# Designing a minibinder against an actinomycete Aha1-like protein

The target is an Activator of Hsp90 ATPase homologue 1/2-like C-terminal domain-containing protein from Actinomycetes; the sequence used may represent one domain of it.

Target sequence: MTPSPTGRRETRDGHDSIVLDRTFRAPIESVWAAVTESDRLERWIGTWTGDPTSGSVLFRMNAEGDDTKPETFTIHECVPPRRITLTSQVVGEENVWHFVLELTEADGTTTLTFSQSVPDAEVATGVGPGWEYYLDRLVAAETGADVAALDFGDYHPAQSDHYRALFA

Starting minibinder, 70 residues: SLHLTFAEIRRALNILMENGNNPELKELLERIWEAMRRLREAEREGDEEEAEEIEEELEELMEEFYEFIR

This is the structural model for those sequences.
Amino acid sequence: MTPSPTGRRETRDGHDSIVLDRTFRAPIESVWAAVTESDRLERWIGTWTGDPTSGSVLFRMNAEGDDTKPETFTIHECVPPRRITLTSQVVGEENVWHFVLELTEADGTTTLTFSQSVPDAEVATGVGPGWEYYLDRLVAAETGADVAALDFGDYHPAQSDHYRALFA
Amino acid sequence: SLHLTFAEIRRALNILMENGNNPELKELLERIWEAMRRLREAEREGDEEEAEEIEEELEELMEEFYEFIR
Repeated sequence: MTPSPTGRRETRDGHDSIVLDRTFRAPIESVWAAVTESDRLERWIGTWTGDPTSGSVLFRMNAEGDDTKPETFTIHECVPPRRITLTSQVVGEENVWHFVLELTEADGTTTLTFSQSVPDAEVATGVGPGWEYYLDRLVAAETGADVAALDFGDYHPAQSDHYRALFA
Repeated sequence: SLHLTFAEIRRALNILMENGNNPELKELLERIWEAMRRLREAEREGDEEEAEEIEEELEELMEEFYEFIR
């Protein structure tokens, strides 16, 4: 079955962004750990090393192949368990990507709101489906579903038209 | 199945942003995406002969892409 795209467009602080929500029947602290702790991130996207109190960590994705380049993640704001603001830069590349993760909790449900700033439709058509895939991997990891059963080829380019239309 | 990875897509986007308008890379990516859509449809329909033809096309396009990014 082809997964349905969920992302929307919002302007935040003058920057166009894609925004994706996911819900969890779990306490907010558990979801926070899943998106911030290296051993929890490992279940769905990758690991980091270094000392976060220095302001940055070195991150490597683990589902993209062994020669994936590492990324420096810089932490700009961290208000556990509700909000973290990050930038990432792949080592050796000039562009910087901006992310905001926010968590809210109500009635036994935690909602993650994931956003990334994007400069145009072309970027959105690539990164939108990518984050749909990885956020579904997060949900699978946190519900005990089989993360490896998810296929990136079902997301991209199948969902690109959704993201292009957000910028039309 | 044949596809680019998310990291490869992000690398291509970084190249497009760093080098400005790159119509050759943009056109190549569009051809890759279209071939992938056709492949998924052929696989869904069980058309093995068509799927094999599209896979050959996609392999050639991906070789061009890999040369482009490194």

The target site combines a largely nonpolar helical surface (Val123, Gly126, Val127, Gly130, Trp131, Tyr134 and Phe152) with Trp97 on a strand and His156 and Pro157 on a loop. It also includes many acidic residues, among them Glu64, Glu71, Glu93, Glu122 and Asp154. The starting binder meets it mainly through helices 1 and 2.

All structures and binding outcomes here are computer predictions, not measurements.

## Trial 1: His3Ser, Trp33Tyr

His3Ser with Trp33Tyr leaves predicted binding about level with the start. Binder loop position 3 gives up its packing against target Phe152 and Gly153, while the smaller ring at 33 in helix 2 keeps target His156 but loses Pro157. Those lost contacts seem dispensable here. The starting design stays.

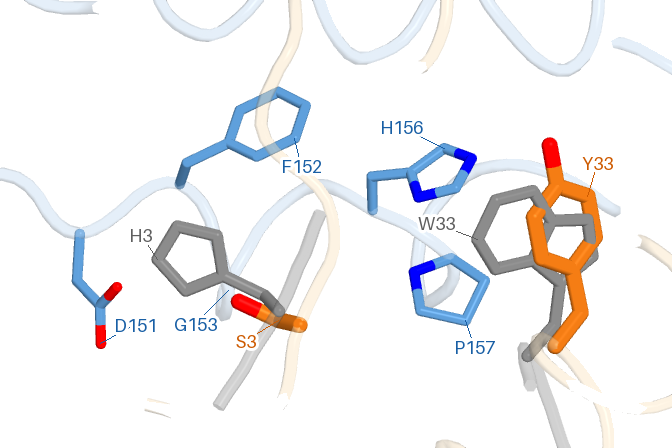
Trp33Tyr and His3Ser near target Phe152, Gly153, His156 and Pro157, with old side chains gray, new ones orange and target residues blue. These views use one predicted model apiece and draw its polar contacts as dashes; a bond that most other predictions lack is treated as absent in the text.

## Trial 2: His3Ser, Asn14Gln, Trp33Tyr

The calculation is essentially indifferent to His3Ser, Asn14Gln and Trp33Tyr together. In binder helix 1, Asn14 hydrogen-bonds to target Glu93 and Asn95, whereas the longer glutamine only rests against them. Tyr33 now reaches both target His156 and Pro157, which may compensate. None of these mutations is kept.

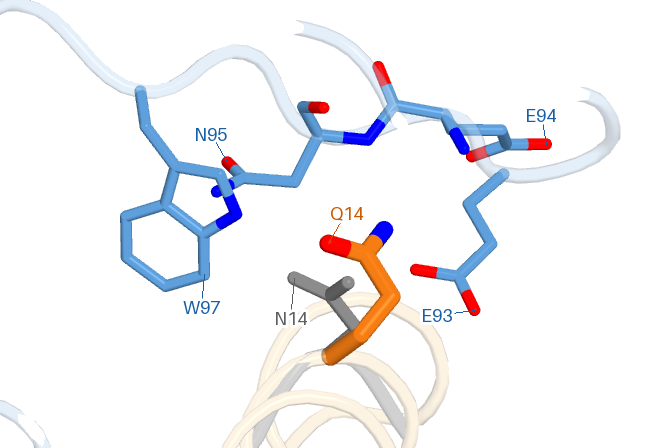
Asn14Gln beside target Glu93, Asn95 and Trp97.

## Trial 3: Phe6Glu, Glu18Leu

Phe6Glu plus Glu18Leu is strongly disfavored by the calculation. In helix 1, Phe6 originally nestles against target Val127, Gly130, Trp131, Tyr134 and Phe152, and Glu18 hydrogen-bonds to the backbone of target Glu94. The variant cannot be placed reliably. Putting a charge into a hydrophobic pocket is a likely cause, though Glu18Leu may contribute.

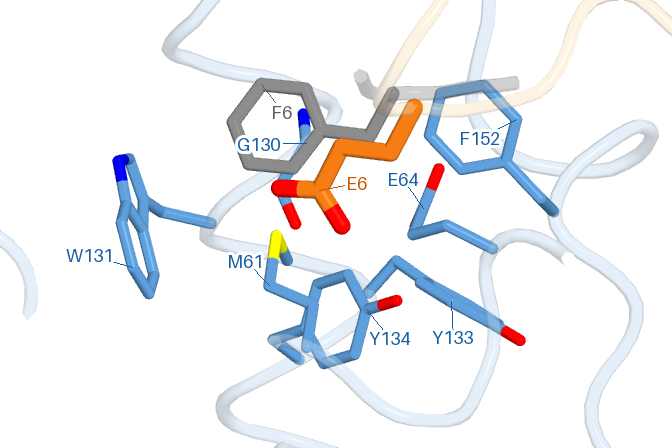
Phe6Glu, laid onto the earlier design's pose, among target Gly130, Trp131, Tyr134 and Phe152.

## Trial 4: Ala7Ser, Glu30Arg, Arg40His

Ala7Ser, Glu30Arg and Arg40His give a better predicted binder. Ser7 in helix 1 keeps the backbone hydrogen bond to target Glu64 and adds one through its hydroxyl. In helix 2, Arg30 forms a salt bridge with target Glu122 where Glu30 had no lasting contact, although it also nears the like-charged target Arg164. His40 trades a salt bridge with target Asp151 for hydrogen bonds to target Asp154 and the Gly153 backbone.

Binder Trp33 also gains a hydrogen bond to target Thr125. Each new side chain plausibly suits the acidic surface, so none can be singled out. This becomes the best design so far.

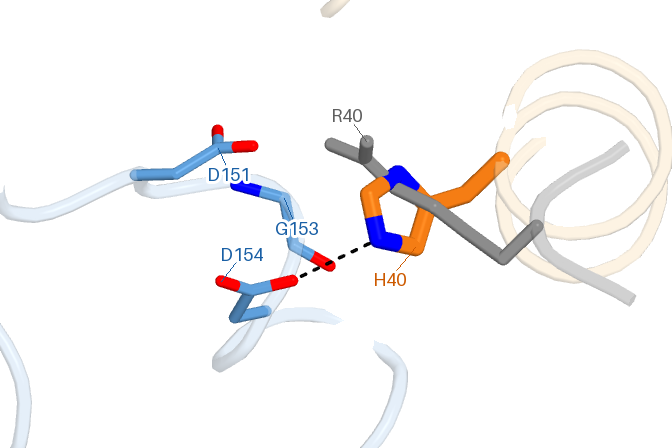
Arg40His beside target Asp151, Gly153 and Asp154.

## Trial 5: Phe6Tyr, Ser7His, Arg44Asn

Phe6Tyr, Ser7His and Arg44Asn make a far poorer predicted binder than the best design so far. No dependable complex emerges. Tyrosine's hydroxyl may not fit the Phe6 pocket, and histidine may be too bulky to replace serine beside target Glu64. Arg44, in binder helix 2, only grazes the target beforehand.

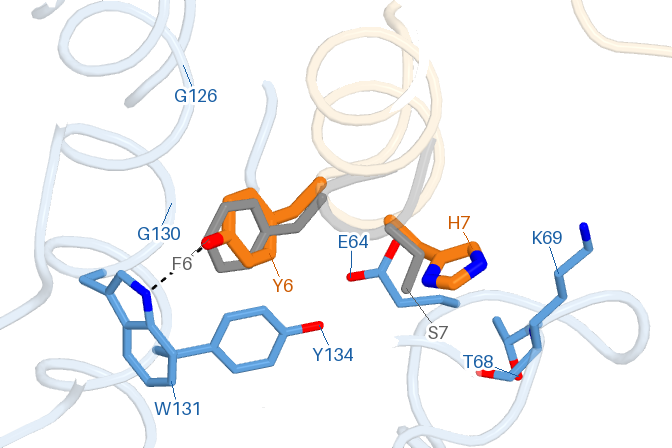
Phe6Tyr and Ser7His near target Glu64, Trp131 and Tyr134.

## Trial 6: Trp33Tyr, Met36Gln

The calculation strongly disfavors Trp33Tyr with Met36Gln. Tyr33 hydrogen-bonds to target His156 instead of Thr125, and Gln36, a helical turn away, keeps target Pro157 but loses methionine's packing against His156. Since Trp33Tyr is tolerated in earlier trials, suspicion falls on the polar Gln36, although those trials had no Thr125 bond to lose.

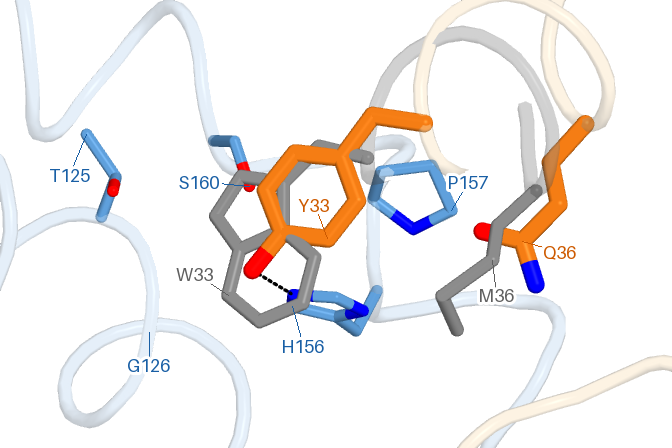
Trp33Tyr and Met36Gln near target Thr125, His156 and Pro157.

## Trial 7: Leu16Gln, Asn21Tyr, Trp33Ser

With Leu16Gln, Asn21Tyr and Trp33Ser, the design is a poorer predicted binder. Small Ser33 retains target Pro157 but not Thr125 or His156, and loop residue 21 loses its hydrogen bond to target Asp120. Position 16 stays peripheral. The salt bridge from binder Arg30 to target Glu122 also disappears, so several losses may add up.

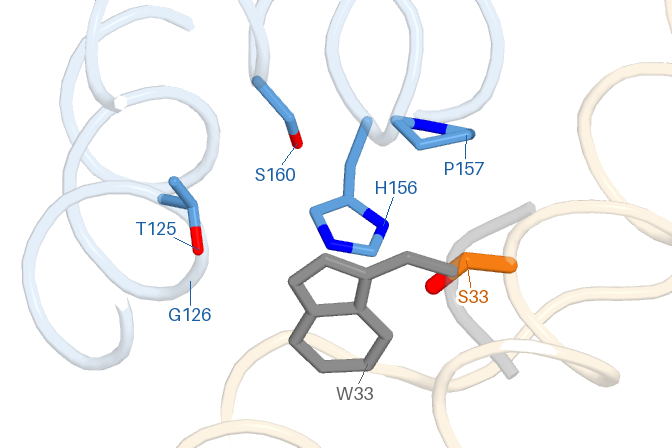
Trp33Ser beside target Thr125, His156 and Pro157.

## Trial 8: Phe6Gln, Leu13Phe, Trp33Leu

Phe6Gln, Leu13Phe and Trp33Leu are heavily disfavored by the calculation. Gln6 hydrogen-bonds to the backbone of target Val127 but loses Trp131 and Phe152. Phe13, in helix 1, shifts from target Gly126 toward Trp97 and Glu122, and Leu33 merely brushes target His156 and Pro157. The new contacts apparently cannot replace the lost aromatic packing.

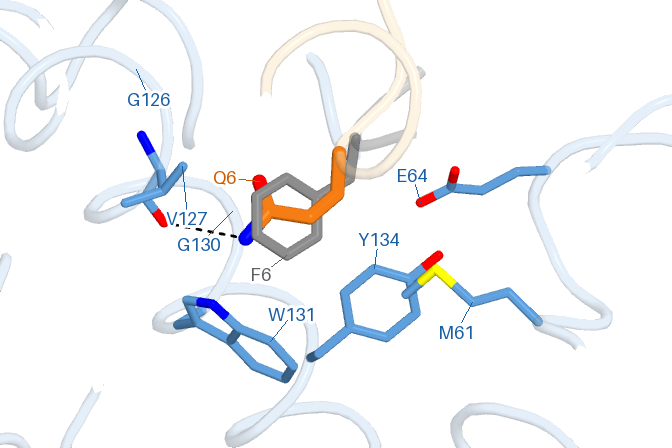
Phe6Gln among target Val127, Gly130, Trp131 and Tyr134.

## Trial 9: Phe6Leu, Ile9Met, Lys26Met

Combining Phe6Leu, Ile9Met and Lys26Met yields a much poorer predicted binder. Beforehand, Ile9 in helix 1 lies against target Gly126, Phe152 and His156, and Lys26 in helix 2 against target Glu122. The new contacts are too uncertain to describe. All the replacements are nonpolar, which suggests that hydrophobicity alone is not enough.

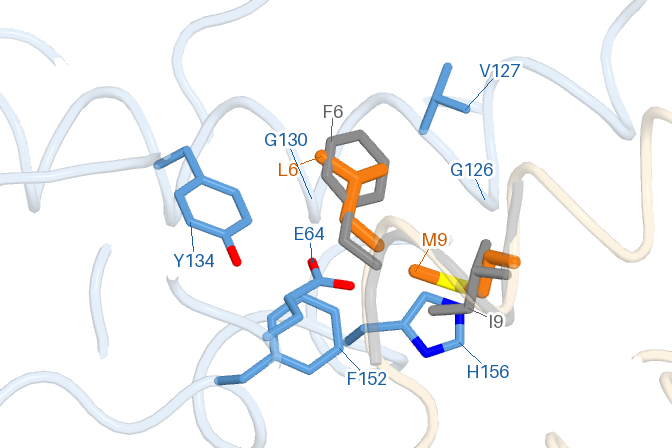
Phe6Leu and Ile9Met near target Gly126, Tyr134, Phe152 and His156.

## Trial 10: Phe6His, Ile9Leu

Phe6His with Ile9Leu is strongly disfavored by the calculation, and no trustworthy arrangement results. Both original side chains touch target Phe152. Histidine is smaller and more polar than phenylalanine, and leucine branches differently from isoleucine, so either could disturb this shared patch.

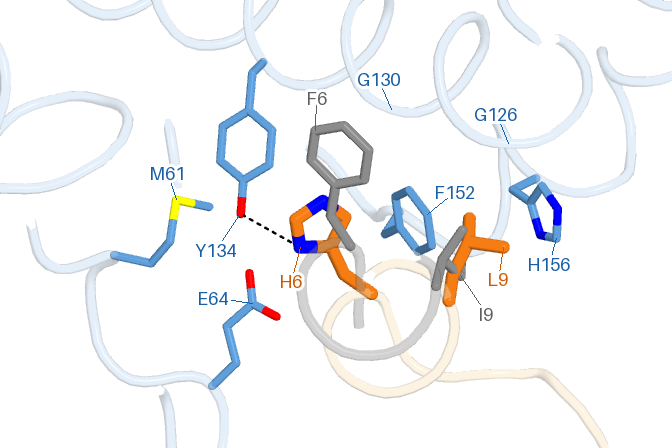
Phe6His and Ile9Leu near target Gly130, Tyr134, Phe152 and His156.

## Trial 11: Leu16Lys, His40Arg

Leu16Lys and His40Arg produce a far poorer predicted binder. Lys16 turns a marginal helix 1 contact into salt bridges with target Asp120 and Glu122, and Arg40 swaps histidine's hydrogen bonds for bridges with target Asp151 and Asp154. However, binder Arg30 and Trp33 lose their bonds to target Glu122 and Thr125. Lys16 may compete with Arg30 for the same carboxylate.

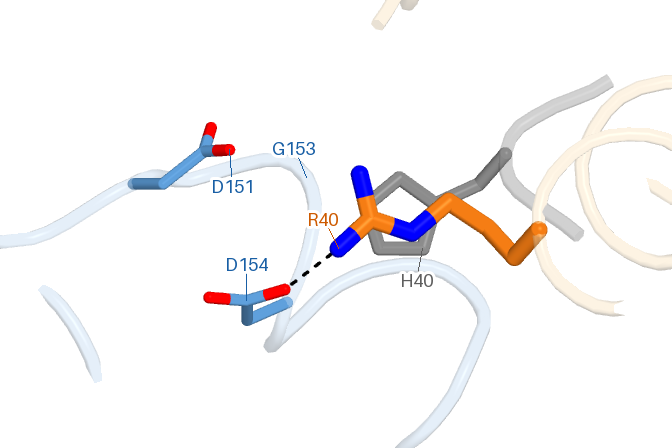
His40Arg beside target Asp151, Gly153 and Asp154.

## Trial 12: Phe6Ser, Ser7Ile, Ile9Met

The calculation heavily disfavors Phe6Ser, Ser7Ile and Ile9Met together, leaving the binder's placement unresolved. Serine probably leaves the Phe6 pocket mostly empty, isoleucine has no hydroxyl to offer target Glu64, and flexible methionine may fit less snugly than Ile9.

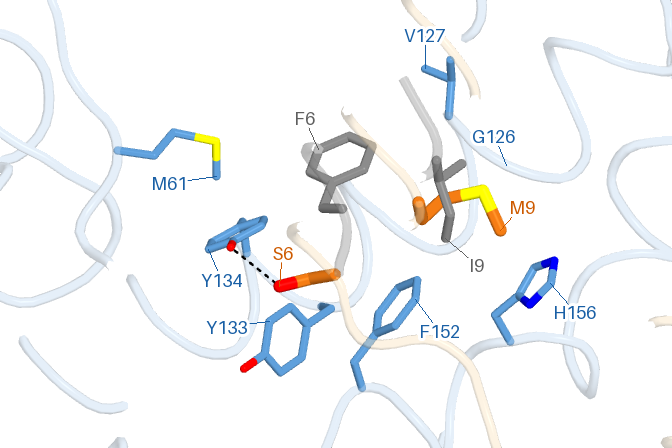
Phe6Ser and Ile9Met near target Val127, Tyr134, Phe152 and His156.

## Trial 13: Phe6Arg, Leu13Ala

The variant carrying Phe6Arg and Leu13Ala is a much poorer predicted binder. It has no well-defined position on the target, so any explanation is tentative. Arginine brings charge to a nonpolar pocket, and alanine removes most of the side chain that covers target Val123 and Gly126.

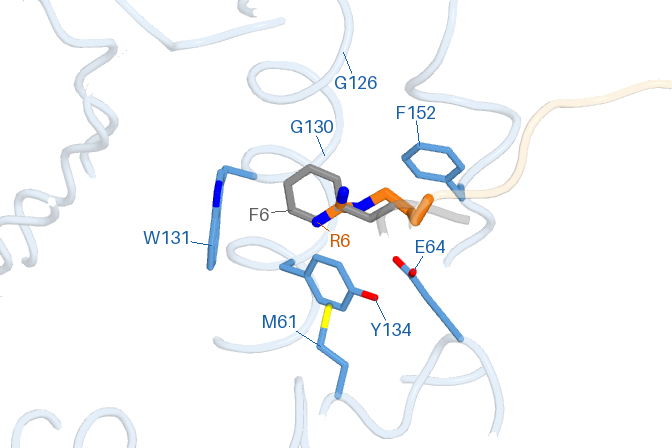
Phe6Arg among target Glu64, Trp131, Tyr134 and Phe152.

## Trial 14: Ser7Ala, Leu13Tyr

Ser7Ala plus Leu13Tyr is sharply disfavored by the calculation. Ala7 loses the side-chain hydrogen bond to target Glu64. Tyr13 keeps leucine's contacts and adds hydrogen bonds to target Thr125 and the Glu122 backbone, but binder Trp33 loses target Thr125 and binder Met36 loses target His156. The larger ring may be displacing helix 2.

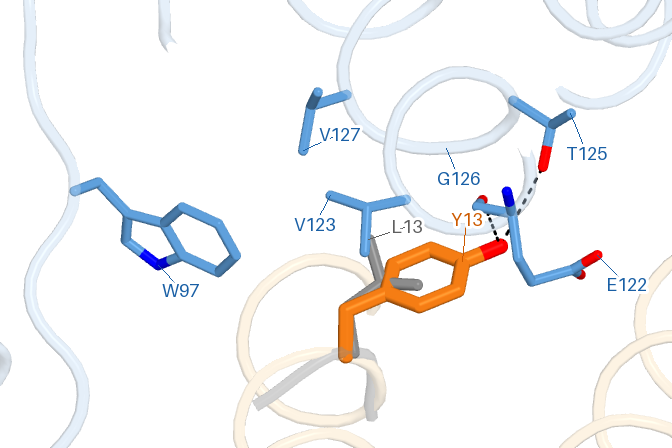
Leu13Tyr beside target Glu122, Val123, Thr125 and Gly126.

## Trial 15: Met17Ile, Met62Leu

Met17Ile with Met62Leu is favored by the calculation. Ile17, in helix 1, touches the same target residues as methionine: Asn95, Trp97, Pro119 and Val123. Position 62, in helix 3, has no persistent target contact either way.

Binder Arg11 gains a salt bridge to target Glu93, Asn14 a hydrogen bond to target Trp97, and Glu18 packing against target Asn95. The stiffer isoleucine may settle helix 1, or Leu62 may act through the binder's fold. Both mutations join the best design so far.

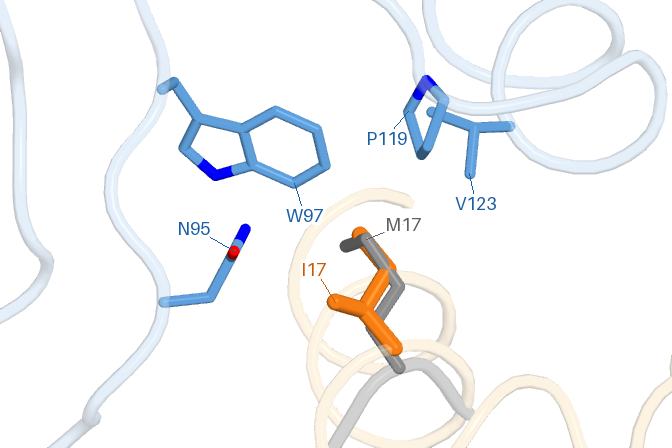
Met17Ile among target Asn95, Trp97, Pro119 and Val123.

## Trial 16: Arg10Met, Leu13Phe

Arg10Met and Leu13Phe make a far poorer predicted binder. In helix 1, Met10 exchanges arginine's salt bridge with target Glu71 for packing against target Trp97 and Val127. Phe13 adds contact with target Glu122, while binder Ile9 loses target Gly126 and binder Ile17 loses target Pro119 and Val123. Both lost charge pairing and crowding are plausible causes.

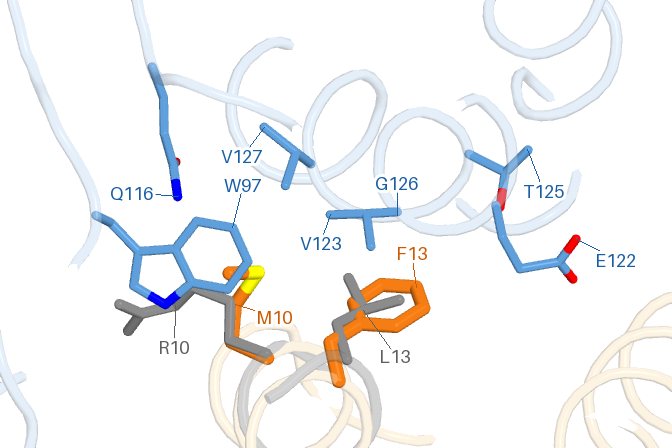
Leu13Phe and Arg10Met near target Trp97, Glu122, Val123 and Val127.

## Trial 17: Trp33Asp, Arg70Pro

The calculation disfavors Trp33Asp with Arg70Pro. Asp33 hydrogen-bonds to target His156 and still touches Pro157, but lacks tryptophan's His156 packing and Thr125 bond. Position 70, the binder's last, goes from no stable contact to skimming target Lys69, so the missing indole ring seems the likelier cause.

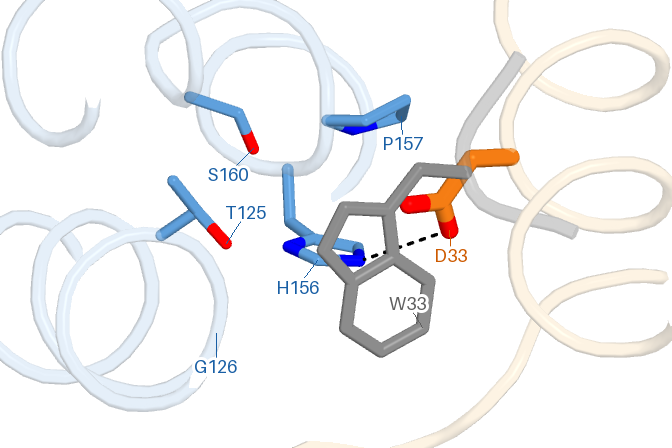
Trp33Asp beside target Thr125, His156 and Pro157.

## Trial 18: Phe6Asn, Ile17Leu, Glu18Val

Phe6Asn, Ile17Leu and Glu18Val give a much poorer predicted binder. Asn6 keeps target Tyr134 and Phe152 but no longer reaches Val127, Gly130 or Trp131. Leu17 loses target Asn95, Val18 drops the hydrogen bonds to the backbone of target Glu94 and Asn95, and binder Asn14 leaves target Trp97. Helix 1 appears to loosen at both ends.

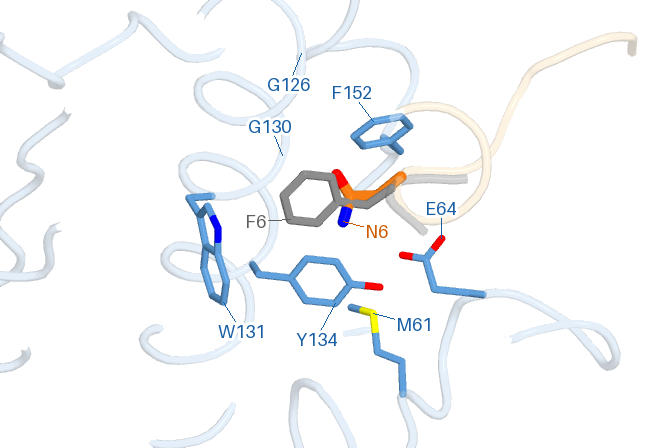
Phe6Asn among target Gly130, Trp131, Tyr134 and Phe152.

## Trial 19: Lys26Ile, Trp33Asp, Arg44Lys

Lys26Ile, Trp33Asp and Arg44Lys, all in helix 2, are disfavored by the calculation. In the best design so far, Lys26 and Arg44 form salt bridges with target Asp120 and Asp154, respectively; neither replacement does. Asp33 again loses target Thr125 and trades His156 packing for a hydrogen bond. Any of these losses could contribute.

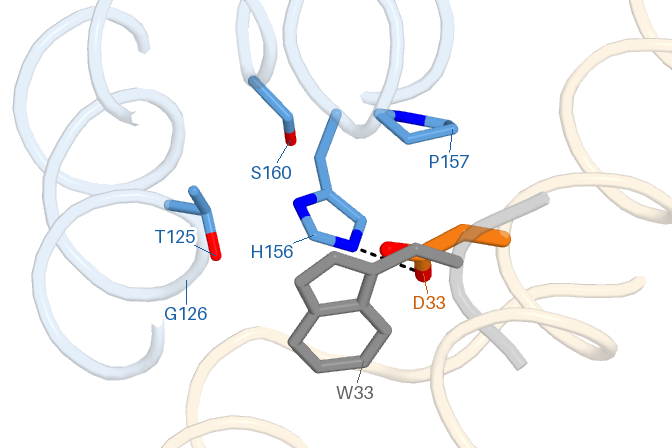
Trp33Asp near target Thr125, His156 and Pro157.

## The final design

The overall best comes from trial 15 and carries Ala7Ser, Met17Ile, Glu30Arg, Arg40His and Met62Leu. It is a far better predicted binder than the start, with a confidently modelled interface.

Final sequence: SLHLTFSEIRRALNILIENGNNPELKELLRRIWEAMRRLHEAEREGDEEEAEEIEEELEELLEEFYEFIR

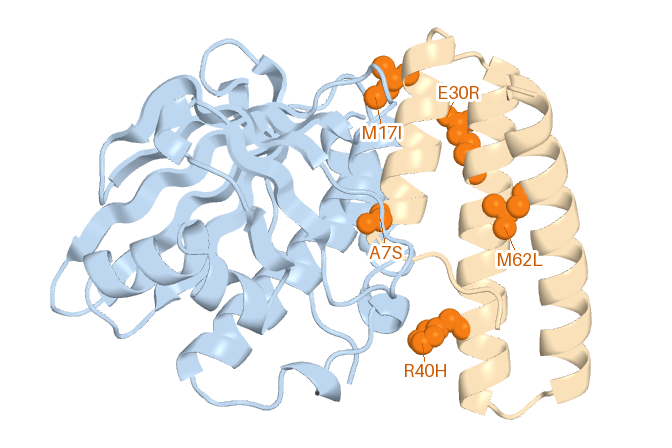
The whole final complex, with the target pale blue, the binder pale orange and side chains that differ from the start as orange spheres.

## What the target wants from a binder

The predictions favor a closely fitted hydrophobic face on binder helix 1: Phe6 in the pocket by target Trp131, Tyr134 and Phe152, followed by the branched aliphatic Ile9, Leu13 and Ile17. Every variant replacing Phe6, Ile9 or Leu13 is strongly disfavored, though always alongside other mutations. On helix 2, the predictions favor an aromatic residue at 33, preferably tryptophan, and nonpolar Met36 against target His156 and Pro157.

Around this core, the favored designs meet the target's acids with hydrogen-bond donors and positive charges. Binder Ser7, Arg10, Arg11, Lys26 and Arg30 pair with target Glu64, Glu71, Glu93, Asp120 and Glu122, respectively, and binder His40 and Arg44 with target Asp154.

The predictions argue against changing binder Phe6, placing aromatic rings at 13, or putting small polar residues at 33. They also caution against adding salt bridges or hydrogen bonds at the expense of existing ones, since a residue can gain contacts while the design as a whole becomes a poorer predicted binder.